Side-chain replacements in a nanobody against a Duganella BPSL0067 family protein

The target was a BPSL0067 family protein from Duganella, possibly a single domain of it, and the binder was a 118-residue nanobody.

Target sequence: MEYRYKGSLAALENAAPVGDGGSVALVCHYAGAPATAVWRPGPRVLDALRVWPGTAIATFAAPTAGYTPMQGQCAALFLAAGPPDAEGRPSYIVILEQAPQQRIQPRIVRRYTPQQVKGLRLADCDNAEAYYLIR

Starting nanobody: QVQLVESGGGLVQAGGSLRLSCAASGSTFGKYNWGWYRQAPGKERELVAAILGEFKFTYYADSVKGRFTISRDNAKNTVYLQMNSLKPEDTAVYYCAARNTDTGASYWGQGTQVTVSS

Predicted structure:
Amino acid sequence: MEYRYKGSLAALENAAPVGDGGSVALVCHYAGAPATAVWRPGPRVLDALRVWPGTAIATFAAPTAGYTPMQGQCAALFLAAGPPDAEGRPSYIVILEQAPQQRIQPRIVRRYTPQQVKGLRLADCDNAEAYYLIR
Amino acid sequence: QVQLVESGGGLVQAGGSLRLSCAASGSTFGKYNWGWYRQAPGKERELVAAILGEFKFTYYADSVKGRFTISRDNAKNTVYLQMNSLKPEDTAVYYCAARNTDTGASYWGQGTQVTVSS
């Protein structure tokens, strides 16, 4: 089961944050995602055949179990995928996100290699490889 | 169905400027997300700049922020990359790419060489 906002995503740009302003509140409010305790990782966004705009996605620290609400983990609404690389996978994704005291806004999330993640000390939220559909 | 042709590359001195063009032809109706990518010898292709047709949202890699500007001319069906204050590390083949937001179909140009000399 996928959670998806079917309203106008463009209309959400620059809207006031909902709930506590955290990333989880965004997907619960607009996409109808349940409490995080029941979240499980679906397909990896970069490997999915099709991710519809407005689909709730989140980072999962491991492919094992539920969402861990800790620093560096987040949820968002999927907006778009970039053109594919040589392997046919999107070169980036675009998410719609919120944070406390900030308006809802889009962000491009690039792909990074494991070496780049380590060298730049990137959080999962900064790496397109870490995003999955929420199930 | 869509053909992308880059132009405007060449040899330029450090500190100089170039404007790359990516002209789209064929069945170009619909909404597209556009990106400029570059690949230096021995390196992976990297996203340099992107523009999302629906959101008027632009993105720039940290290494080019403040120096490069992506723009779109809808009447000419062309996307541009204005490159100012060029540095030798900007030397690469630059590729234009587009993805149809409705169908997911993606297209790449053939690339244009940019060489920045000292």

The site on the target took in helical L9 and A10, strand residues including F78 to A81, V94, P106 and I108, and loop residues including E13, R50 to P53, G82 to P84, Y92 and R110. Numbering is sequential along each chain and follows no antibody scheme. All structures and effects here came from computation, not measurement, and may not reflect real binding. Each step modified the best design so far, called the incumbent, beginning with a nanobody that had no reliable docking position.

1. With Y59F in place, the binder was predicted to hold the target about as before. The new CDR2 phenylalanine, a tyrosine minus its hydroxyl, lay against target I108 and R110. The starting design offered no trustworthy contacts for comparison, so the hydroxyl's role could not be judged. The start remained the incumbent.

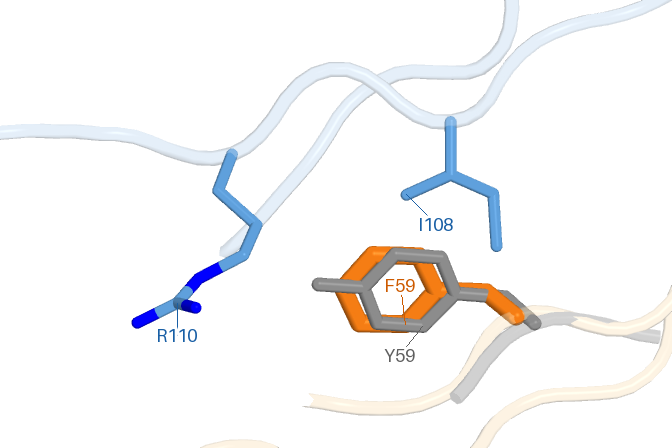
Y59F beside target I108 and R110, with the old side chain gray, the new one orange and target residues blue. Each close-up shows one of several predicted models, with close polar atoms joined by dashes; some don't hold up in repeat predictions, and the text doesn't count them.

2. N33H, compared with the incumbent, was predicted to enhance affinity greatly. The complex now had a credible pose, with H33 in CDR1 resting against target A80. Histidine keeps asparagine's ability to hydrogen bond but adds a flat ring, which plausibly covered the small alanine side chain better and helped settle the binder. N33H was carried forward.

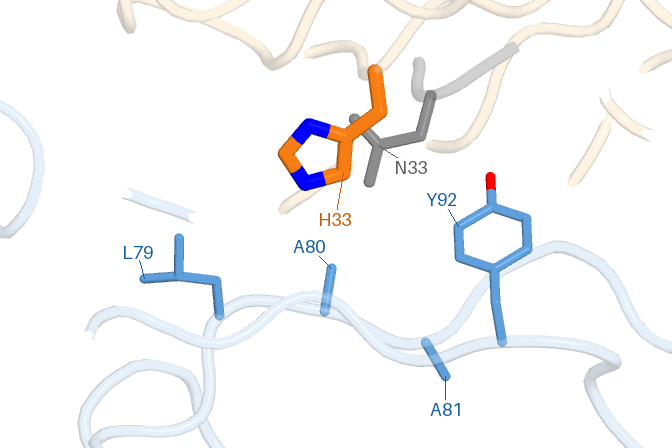
N33H with target L79, A80, A81 and Y92.

3. L52Y+F55Y+S106R was a strongly affinity-reducing change in the model. In the incumbent's CDR2, L52 had touched target V94, while F55 nestled among target L9, A10, E13, L79 and P106. S106 in CDR3 had grazed target P83 and P84. The variant could no longer be placed reliably. Each replacement put a larger, polar-tipped side chain by a mostly nonpolar surface, so crowding or a buried polar group were reasonable suspects, though none could be singled out. All were discarded.

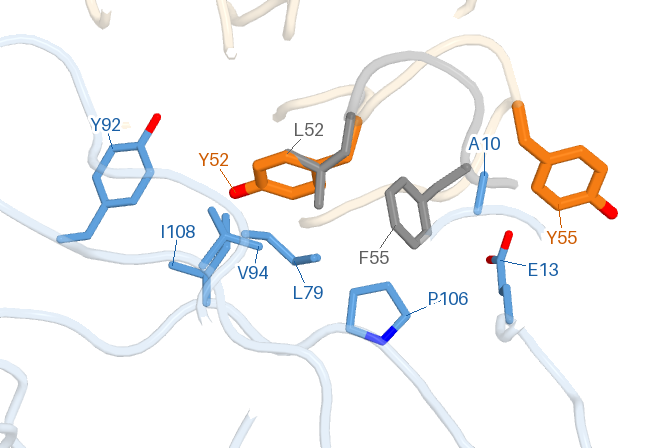
F55Y and L52Y, laid onto the earlier design's pose, with target A10, E13, L79, Y92, V94, P106 and I108.

4. The L52M+R99K+S106G variant came out as a weaker predicted binder than the incumbent. M52 kept leucine's contact with target V94. In CDR3, R99 had lain along target A81 to P83 and hydrogen bonded to the backbone of A81 and G82, whereas K99 kept the G82 bond without the A81 one. G106 gave up serine's light touch on the target prolines. In the framework, Y37 switched its hydrogen bond from target Y92 to S91, and W108 gained one to the target P84 backbone. Added flexibility or thinner packing may have been the cost, but the replacements were not separated, and none was kept.

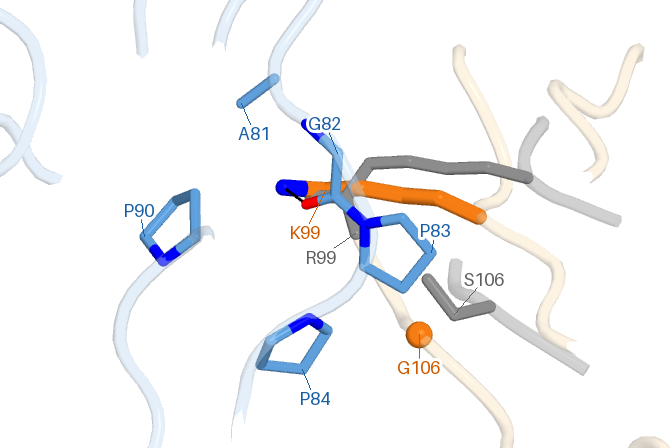
R99K and S106G with target A81, G82, P83, P84 and P90.

5. Once R99V was adopted, the binder was expected to bind more tightly. Valine gave up arginine's hydrogen bonds to the target backbone and simply sat against target P83, so those bonds were apparently dispensable. A compact hydrocarbon side chain may have suited the proline ring better than a long, charged one that is costly to immobilize and strip of water. This variant became the incumbent.

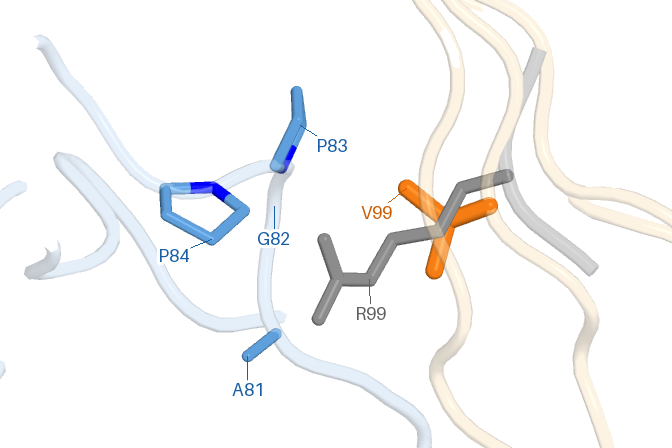
R99V with target A81, G82, P83 and P84.

6. G104H was predicted to leave affinity about where it was. G104 in CDR3 had made no lasting contact, whereas histidine reached target R50, V51 and F78 and hydrogen bonded to the V51 backbone. Binder H33 also picked up target Y92, and D102 picked up W52. However, Y37 lost its packing on target Y92, and D102 lost its backbone hydrogen bond to target R50. Gains and losses may have cancelled, and the incumbent stood.

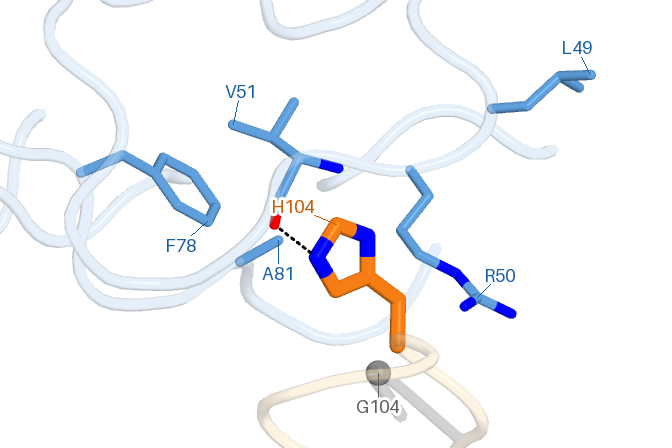
G104H with target L49, R50, V51, F78 and A81.

7. T101V+G104H+S106A was, by prediction, an affinity-enhancing change. All were in CDR3. T101 had only brushed target P53, and V101 packed properly against it. H104 again bonded to the target V51 backbone, now lying against V51, F78 and A81. A106 covered target P83 and P84, where serine had met only P83. In CDR2, L52 moved from target V94 and P106 to L79 and F57 gained target I108, while H33 replaced Y37 in packing on target Y92. Since G104H alone had been neutral, the benefit probably involved shedding hydroxyls beside prolines, possibly in cooperation with the histidine. The whole set was carried forward.

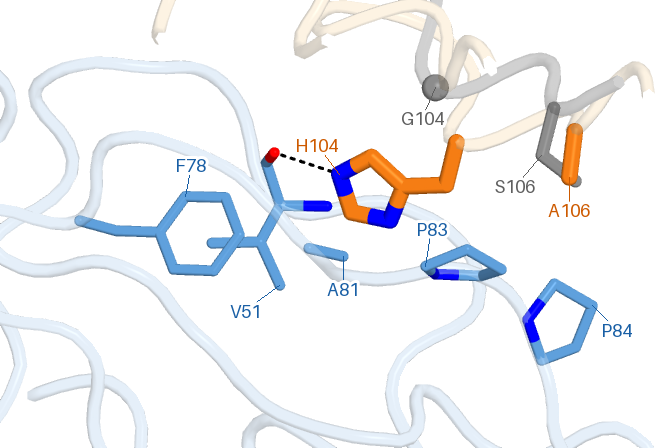
G104H and S106A with target V51, F78, A81, P83 and P84.

8. The T28G+K56T+D102L variant was computed to bind neither more strongly nor more weakly than the incumbent. Position 28 in CDR1 had no stable target contact with either residue. T56 in CDR2 kept the backbone hydrogen bond to target E13 and added one from its side chain. L102 in CDR3 lost aspartate's backbone bond to target R50 but extended its packing from target W52 to P53, and V99 gained target G82. This looked like an even trade, and it was not kept.

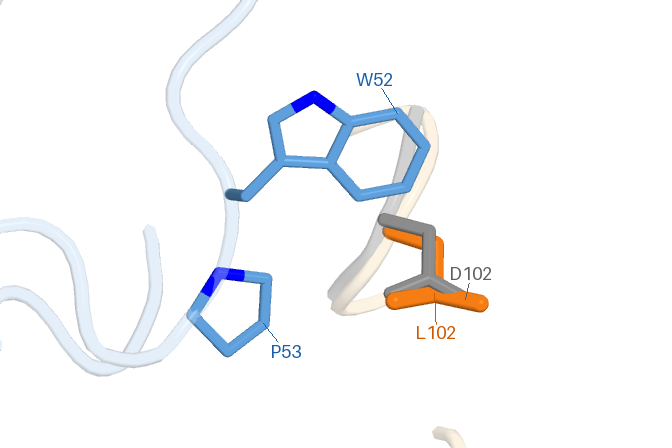
D102L with target W52 and P53.

9. With K56T alone, the binder was modelled to bind as before. Threonine again added a side-chain hydrogen bond to target E13 while preserving the backbone bond that lysine had made. Such bonds often gain little at a surface because they replace bonds to water, which may have been the case here. K56 stayed.

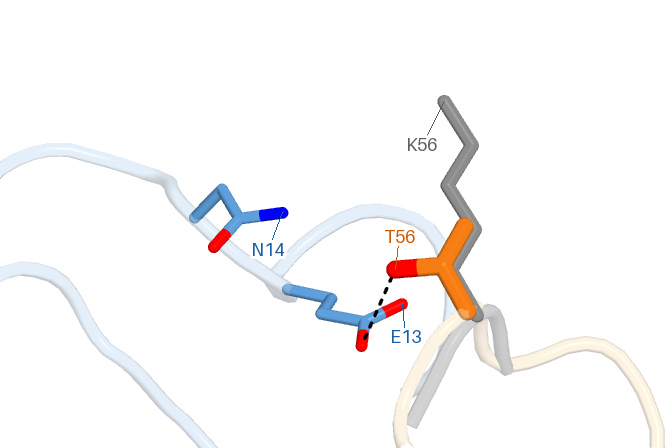
K56T with target E13 and N14.

10. E54G, set against the incumbent, was predicted to preserve affinity. This CDR2 position only skimmed target A10, with or without a side chain. The glutamate and its charge therefore seemed to contribute little, and the incumbent was unchanged.

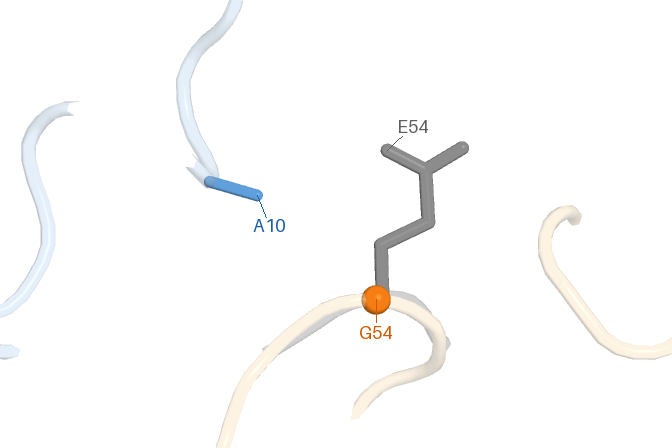
E54G beside target A10.

11. T103S was an affinity-neutral change in the model. Threonine and serine at this CDR3 position both made only glancing contact with target R50. The methyl group that distinguishes them apparently buried nothing useful, and T103 was retained.

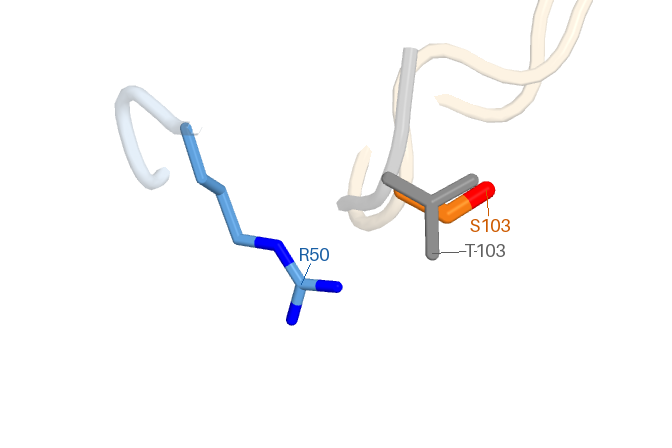
T103S beside target R50.

12. The K31L variant was predicted to be no stronger or weaker a binder than the incumbent. Neither side chain at this CDR1 position stayed in contact with the target, so the added hydrophobic surface had no partner there. It was not carried forward.

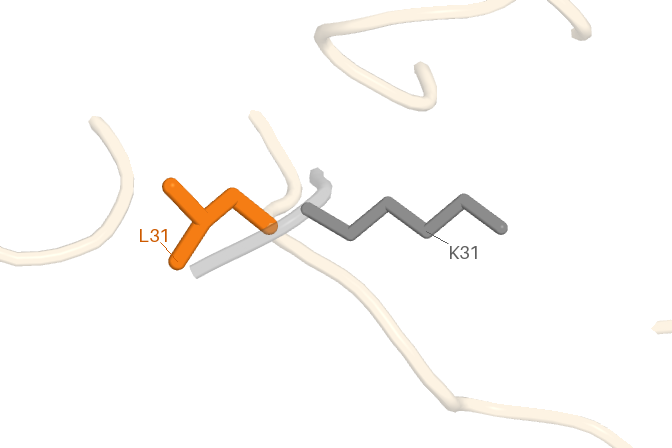
K31L, with no target residue near enough to be drawn.

13. Once F57L+Y59F+D102K was introduced, the binder was expected to bind much more loosely. F57 had spanned target P106 and I108 while its backbone bonded to target E13. L57 touched E13 and P106 but lost both I108 and that bond. F59, lacking a hydroxyl, lost the hydrogen bond to target R110 and lay against target V94, P106 and I108. K102 kept target W52 but not the backbone bond to R50, and brought a positive charge near that arginine. Binder H33 also let go of target Y92, and F55 of E13. Y59F had been neutral in step 1, but without a reliable pose, so it could not be cleared of blame. The set was dropped.

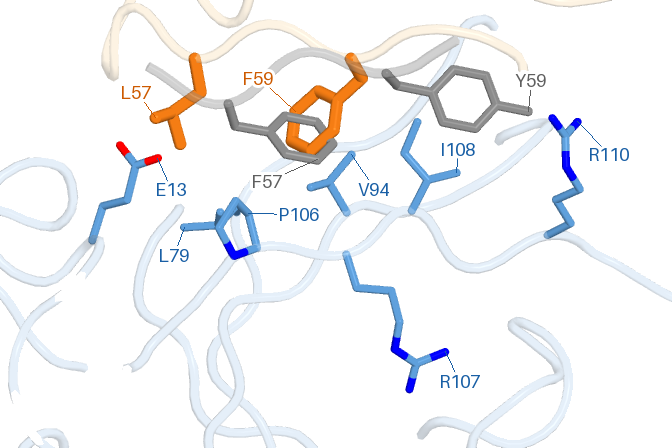
F57L and Y59F with target E13, L79, V94, P106, R107, I108 and R110.

14. F57G, compared with the incumbent, was predicted to reduce affinity sharply. The backbone bond to target E13 survived, but the packing on target P106 and I108 vanished. Framework L47 reached I108 instead, while H33 lost target A80, L52 lost L79, and H104 lost its bond to the V51 backbone. This single replacement suggested that the ring both covered a hydrophobic patch and steadied the wider interface, although glycine's flexibility could also have contributed. F57 stayed.

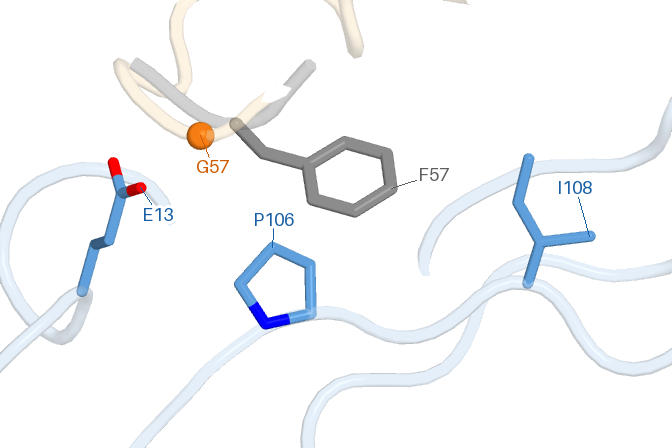
F57G with target E13, P106 and I108.

15. T103N was computed to be an affinity-neutral change. Like threonine, asparagine only brushed target R50, and its amide found no hydrogen bond to the target. As with serine, a short polar residue seemed to be tolerated without adding anything, so the incumbent remained.

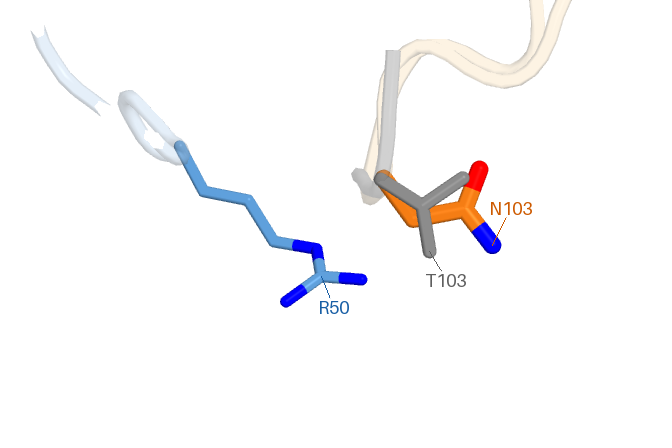
T103N beside target R50.

16. The T103Q variant was a weaker predicted binder than the incumbent. Glutamine grazed target R50 just as the shorter residues had, so its own contacts did not explain the drop. Elsewhere, H104 shifted from target F78 to R50, L52 shifted from target L79 to V94, and H33 lost its packing on target Y92. The longer side chain may have disturbed the seating of CDR3. It was discarded.

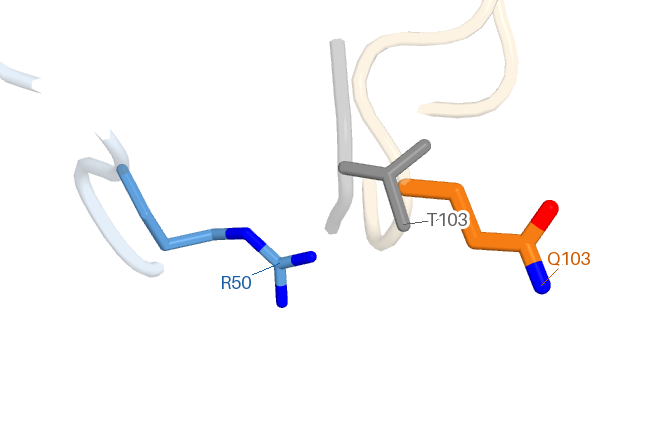
T103Q beside target R50.

17. With F55R+F57L+D102F, the binder was predicted to hold the target far more loosely. R55 kept none of phenylalanine's contacts with target L9, A10, E13, L79 and P106. L57 lay along target P106 to I108 without the backbone bond to E13, and F102 engaged neither target R50 nor W52. Binder H33 lost target Y92, and Y37's hydrogen bond moved from Y92 to S91. A charge was probably a poor match for the largely nonpolar patch around binder position 55, but the other replacements could have mattered as much. None was kept.

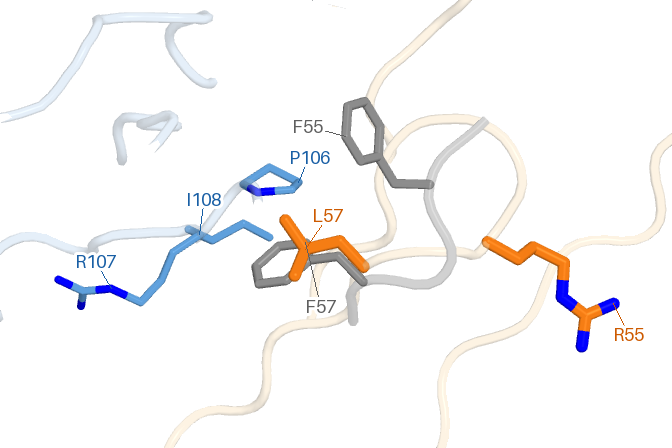
F55R and F57L, with the old binder laid onto the new pose, beside target P106, R107 and I108.

The best design overall came from step 7 and carried N33H+R99V+T101V+G104H+S106A. It had a confidently modelled interface and much better predicted binding than the start.

Final nanobody: QVQLVESGGGLVQAGGSLRLSCAASGSTFGKYHWGWYRQAPGKERELVAAILGEFKFTYYADSVKGRFTISRDNAKNTVYLQMNSLKPEDTAVYYCAAVNVDTHAAYWGQGTQVTVSS

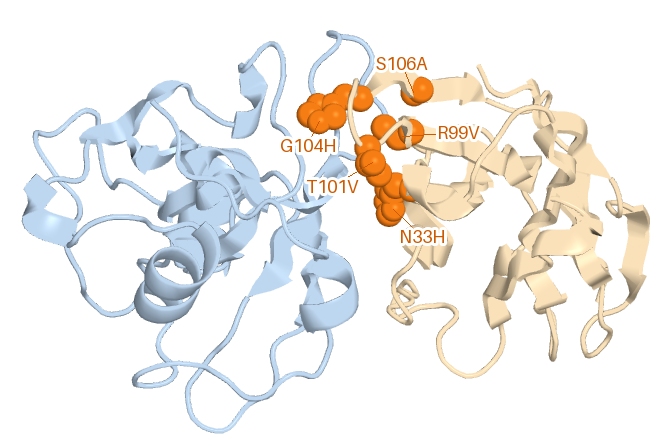
The whole final complex, with the target pale blue, the binder pale orange and side chains that differ from the start as orange spheres.

For this target, the predictions favored histidine at binder position 33, against target A80 and hydrogen bonded to Y92, which framework Y37 and L47 also contacted. They favored keeping the CDR2 aromatics: F57 over target P106 and I108 and, on evidence from combined replacements only, F55 between the target helix and L79 and Y59 by target I108 and R110. In CDR3 they favored small nonpolar side chains against the target's prolines, with V99 on P83, V101 on P53 and A106 on P83 and P84. The latter two were supported only as a set with H104, which bonded to the target V51 backbone.

Binder positions 28, 31, 54 and 56 offered no predicted gain with the residues tried, and 103 tolerated short polar side chains. The predictions argued against removing the F57 ring or putting glutamine at 103 and, less certainly, against bulkier or charged replacements at 52, 55 and 106, or lysine or phenylalanine at 102. Overall, they rewarded close nonpolar fit more consistently than extra hydrogen bonds.